# Designing a minibinder against a phage head completion protein

The target is a phage head completion protein from Eubacteriales, possibly just one domain of it.

Target sequence: MRLRNLKAYTLYKAKYVLDDERNQVLDGYEEIAHIYADIQPCKGEVKVQLYGKEITKYLTVYMNIQEGVEEGLYIEANGKYYEIQAIEKWQTHMRFDIKVVV

Starting binder sequence: DEDEDGEEEFLLVIEDKKDGTLLGMTSIFGADLDEEAEKIIKQVLKKHKDVEVFAIQLEEEEEEQ

Every structure and binding effect described here is a computer prediction rather than a measurement.

1. Q: How does the starting binder fare with Glu15Val, Glu52Met and Ile56Leu?

A: The variant scores below the start, which remains the running best. All three changes lie in strands, and two replace an acid with a nonpolar side chain. Neither design can be placed reliably on the target, so contacts cannot explain the drop.

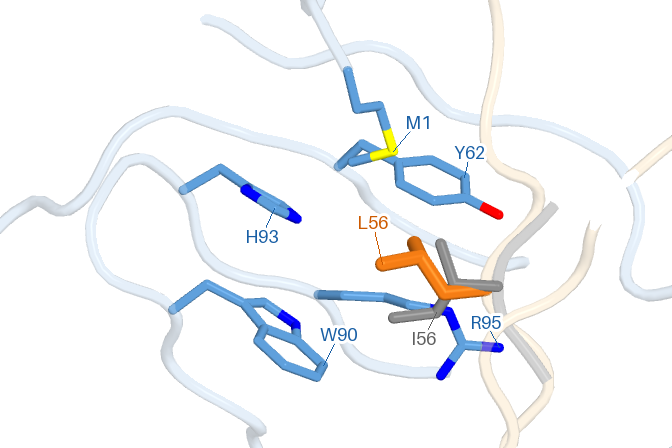
Ile56Leu near target Met1, Tyr62, Trp90, His93 and Arg95, with the old binder laid onto the new pose (old side chain gray, new orange, target residues blue). In every panel, a dashed line is a polar contact in that particular model; the discussion ignores those that don't recur across predictions.

2. Q: What does Leu22Asp do in a binder loop?

A: Its predicted effect is negative, and the start stays the running best. A hydrophobic side chain becomes a short, charged one, but with the binder's position uncertain both before and after, no lost contact can be identified.

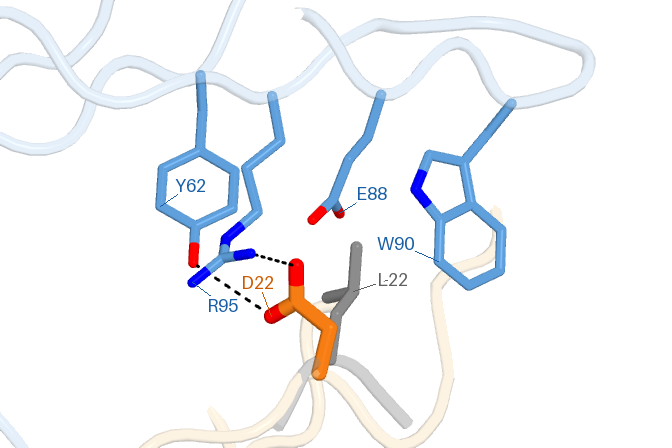
Leu22Asp with target Tyr62, Glu88, Trp90 and Arg95.

3. Q: What follows from Phe29Lys, in the binder's second strand?

A: This variant scores above the start and becomes the running best. The binder now has a defined position on the target, yet Lys29 makes no lasting contact there. The benefit may be indirect, perhaps from replacing an exposed hydrophobic ring with a side chain comfortable in water.

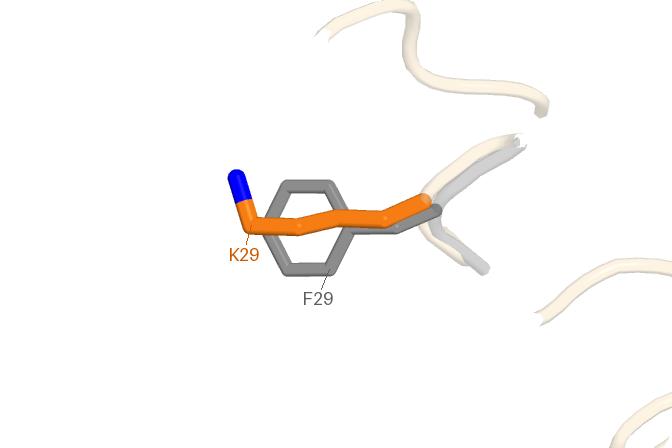
Phe29Lys, with no target residue close enough to be drawn.

4. Q: How do Phe10Tyr, Gly24Glu and Glu64Gln perform together?

A: The predicted effect is positive, and all three are carried forward. In the first strand, Tyr10 rests against target Leu3 as phenylalanine did. Position 24, in the second strand, still only grazes target Trp90, and loop position 64 still has no steady partner. These contacts do not explain the gain, and no single change can be credited.

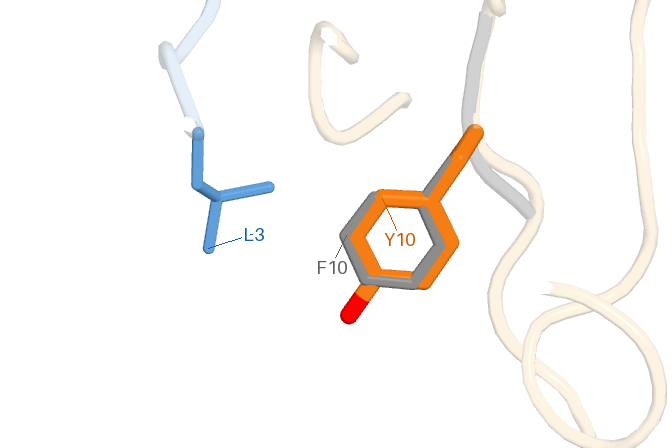
Phe10Tyr with target Leu3.

5. Q: What happens with Phe54His, in the binder's third strand?

A: It scores far below the running best and is dropped. Phe54 lies against target Arg2, Arg4 and Tyr62, whereas the histidine variant has no reliable placement. Arginine and tyrosine both offer flat surfaces to an aromatic ring, and the smaller, more polar histidine probably covers them less well.

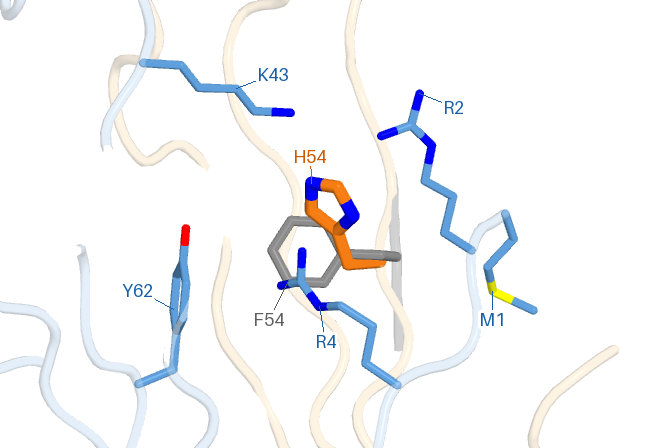
Phe54His with target Met1, Arg2, Arg4, Lys43 and Tyr62.

6. Q: What is the effect of Val13Ile, in the binder's first strand?

A: The variant scores above the running best and replaces it. Both side chains touch target Tyr62, and binder Phe54 gains a contact with target Gln40. Isoleucine keeps the branched shape that suits a strand while adding one carbon, which may give a snugger fit against the tyrosine ring.

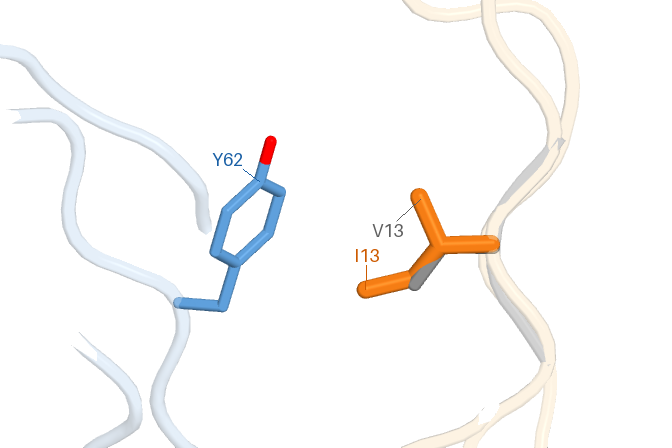
Val13Ile with target Tyr62.

7. Q: Where do Glu15Trp, Leu22Thr and Phe54Ser leave the design?

A: They leave it scoring far below the running best, so none is kept. In the running best, Glu15 hydrogen-bonds to target Tyr62 and forms a salt bridge with Arg95. Leu22 lies against target Trp90 and Arg95, and Phe54 against target Arg2, Arg4, Gln40 and Tyr62. The variant cannot be placed with confidence. Losing an acid and two large hydrophobic side chains plausibly accounts for that, though their shares cannot be separated.

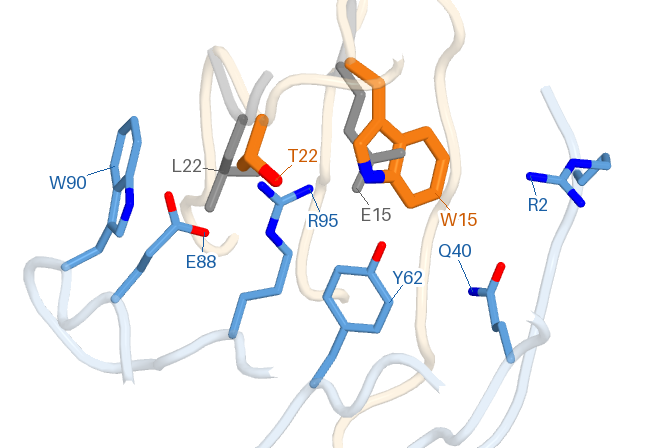
Leu22Thr and Glu15Trp with target Arg2, Gln40, Tyr62, Glu88, Trp90 and Arg95, the variant laid onto the earlier design's pose.

8. Q: How does Gly20Asp, in a binder loop, compare with the running best?

A: Its predicted effect is strongly negative, and Gly20 stays. The backbone hydrogen bond from position 20 to target Arg95 survives. Elsewhere, binder Gln64 picks up target Tyr36, while binder Phe54 loses target Gln40. These shifts hardly explain so large a drop. The loop may need a backbone shape that glycine adopts more easily than other residues.

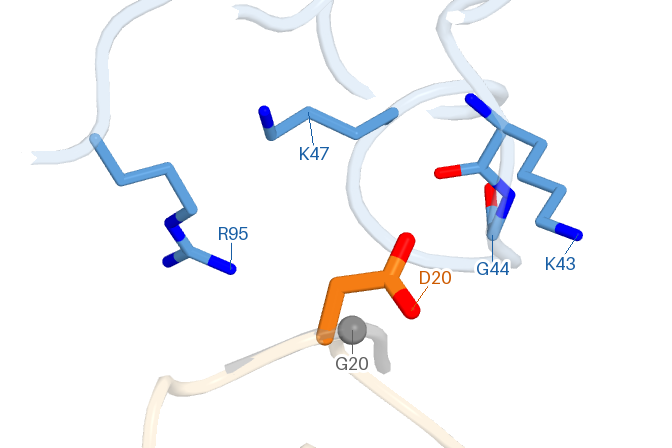
Gly20Asp with target Lys43, Gly44, Lys47 and Arg95.

9. Q: What does Glu15Pro do in the binder's first strand?

A: The variant scores far below the running best and is set aside. Glu15 reaches both target Tyr62 and Arg95, but with proline the binder's placement becomes uncertain. Proline has no acidic group for those partners and no backbone NH for strand pairing, so both the interface and the fold may suffer.

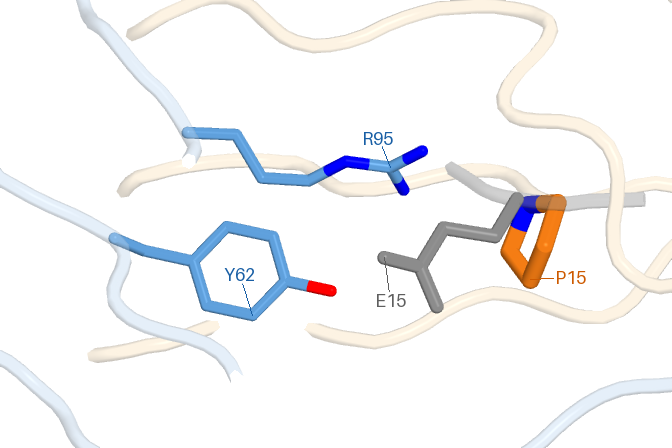
Glu15Pro with target Tyr62 and Arg95.

10. Q: What comes of two binder loop changes, Asp19Thr and Glu59Leu?

A: Together they score above the running best, and both are kept. Asp19 packs against target Val46 and shares a backbone hydrogen bond with it. Thr19 gives up the packing but bonds to the backbones of both Glu45 and Val46. Glu59 only brushes target Asn5, whereas Leu59 settles against target Leu6 and Tyr36. Binder Ala37 also gains target Met1, and binder Leu58 loses target Leu6. Removing an acid near target Glu45 and bringing leucine to a hydrophobic patch could each help, but neither is tested alone.

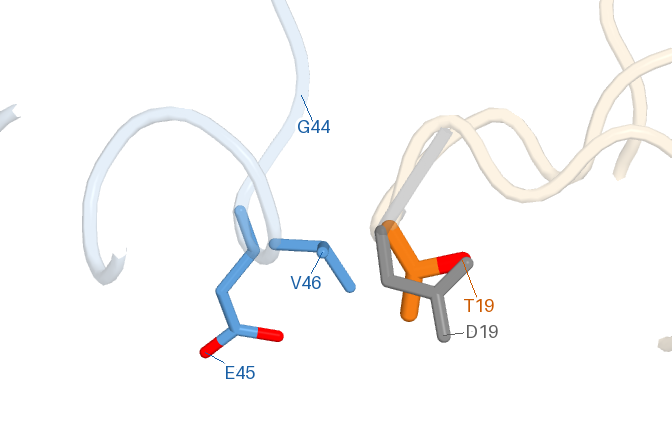
Asp19Thr with target Gly44, Glu45 and Val46.

11. Q: How does the combination of Gly20Asp, Leu22Ala and Phe54His fare?

A: The predicted effect is large and negative, leaving the running best unchanged. No dependable pose remains to support Gly20's bond to target Arg95, Leu22's contacts with target Glu88, Trp90 and Arg95, or Phe54's contacts around target Tyr62. Gly20Asp and Phe54His are each costly alone in earlier variants, so the cost of shortening Leu22 is unknown.

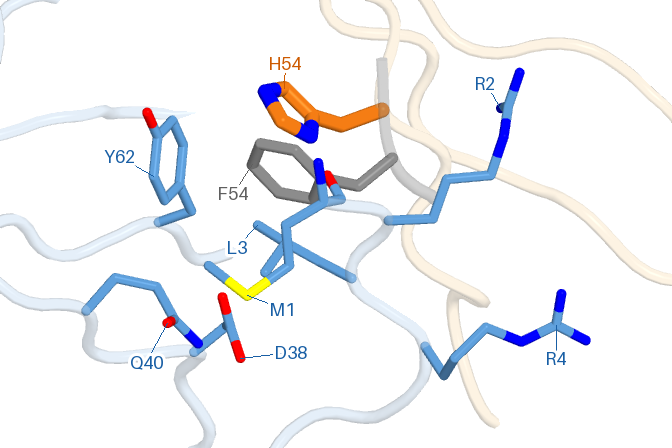
Phe54His with target Met1, Arg2, Leu3, Arg4, Asp38, Gln40 and Tyr62.

12. Q: What is the result of Leu11Arg, in the binder's first strand?

A: It scores far below the running best and is discarded. Leu11 sits against target His93, while the arginine variant has no trustworthy placement. This spot probably favors a nonpolar side chain against the histidine ring, and a charge may be costly to bury there.

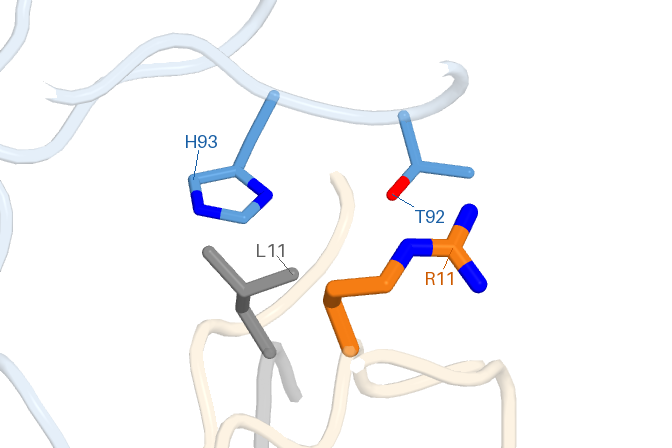
Leu11Arg with target Thr92 and His93.

13. Q: What do Val53Ala, Ile56Leu and Gln57Met do to the binder's third strand?

A: Their predicted effect is strongly negative, and none is carried forward. Val53 touches target Met1, whereas Ala53 instead makes a backbone hydrogen bond with target Arg2. Leu56 keeps isoleucine's contacts with target Arg4, Leu6, Asp38 and Tyr62 but loses Asn5. Position 57 retains its backbone bond to target Arg4. Reduced packing and the loss of two strand-favoring, beta-branched residues may be responsible, though no one change can be blamed.

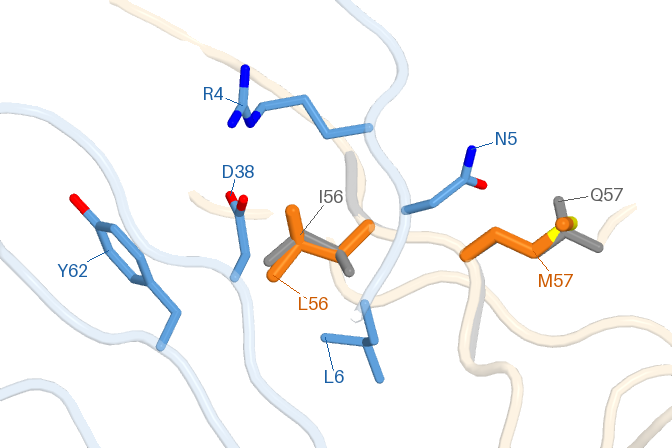
Ile56Leu and Gln57Met with target Arg4, Asn5, Leu6, Asp38 and Tyr62.

14. Q: What happens when Glu4Tyr accompanies Gly20Asp, both in binder loops?

A: The variant scores below the running best, which stands. Tyr4 reaches target Leu3, where Glu4 has no steady contact. Asp20 keeps the backbone bond to target Arg95 and adds salt bridges with Lys43 and Arg95. However, neighboring binder Thr19 loses its backbone bonds to target Glu45 and Val46. The new contacts apparently do not make up for a disturbed loop.

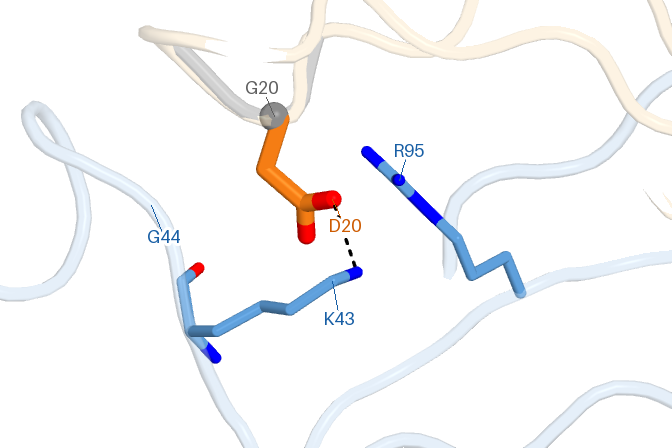
Gly20Asp with target Lys43, Gly44 and Arg95.

15. Q: How do Leu11Asn and Gly20Tyr affect the design?

A: Far below the running best is where this pair scores, so neither is kept. Leu11 packs against target His93 and Gly20 bonds to target Arg95, but the variant cannot be positioned reliably. The outcome fits a preference for a nonpolar residue at 11 and glycine at 20, without showing which matters more.

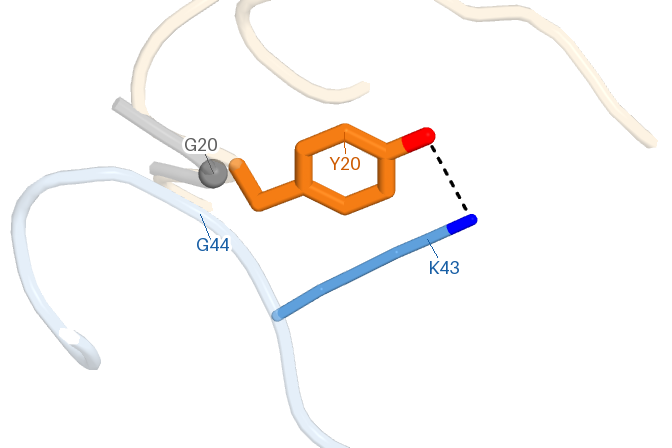
Gly20Tyr with target Lys43 and Gly44.

16. Q: What does Glu24Pro do in the binder's second strand?

A: The predicted effect is strongly negative, and Glu24 is retained. Glutamate makes only a glancing contact with target Trp90, yet the proline variant has no clear pose. Since both glycine and glutamate allow a pose, the likely cause is proline distorting the strand.

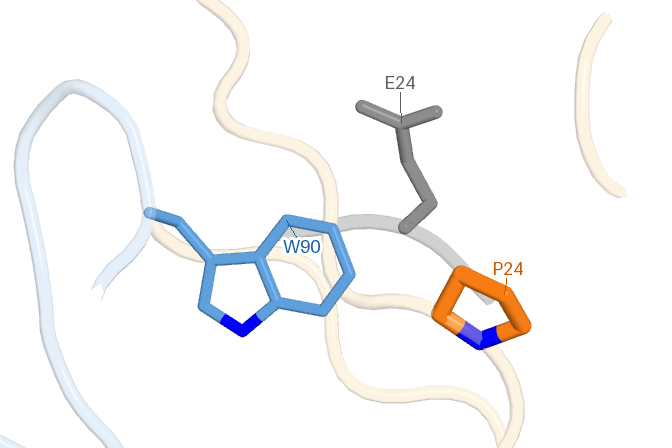
Glu24Pro with target Trp90.

The best design overall is variant 10, which carries Phe10Tyr, Val13Ile, Asp19Thr, Gly24Glu, Phe29Lys, Glu59Leu and Glu64Gln. It scores far above the start and has a confidently predicted interface.

Final binder sequence: DEDEDGEEEYLLIIEDKKTGTLLEMTSIKGADLDEEAEKIIKQVLKKHKDVEVFAIQLLEEEEQQ

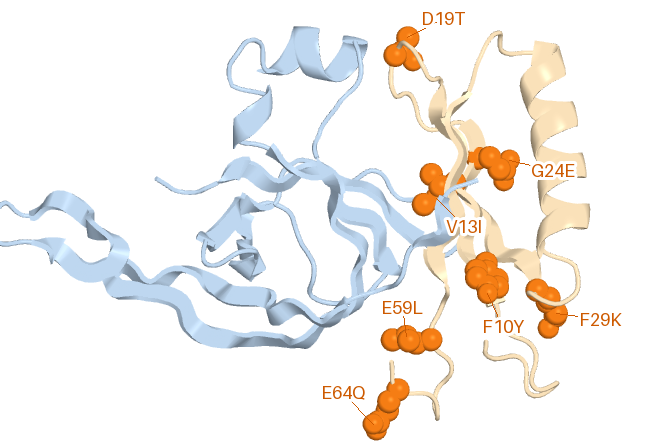
The whole final complex, with the target pale blue, the binder pale orange and side chains that differ from the start as orange spheres.

For this target, the predictions favor a binder strand that pairs with the backbone of target Arg2 and Arg4, here through Ala55 and Gln57. Along that strand, they favor phenylalanine at 54 against target Arg2, Arg4, Gln40 and Tyr62. The best design also has beta-branched Val53 and Ile56, and an acid at 52 facing target Arg2 and Lys43, although these are only ever changed in groups.

Nonpolar packing carries much of the remaining modelled interface. Binder Ile13 meets target Tyr62 and is preferred to valine, while binder Leu11, Leu22 and Met25 cover the region of target Trp90 and His93. Binder Tyr10 lies against target Leu3, binder Leu33 and Ala37 against target Met1, and binder Leu59 against target Leu6 and Tyr36. The favored polar features are glutamate at 15 for target Tyr62 and Arg95, and a loop at 18 to 20, ending in glycine, whose backbone bonds to target Glu45, Val46 and Arg95.

The predictions argue against proline at strand positions 15 and 24, polar or charged replacements at 11, 22 and 54, and a return to phenylalanine at 29. They also favor leaving Gly20 alone, even when a replacement offers new salt bridges.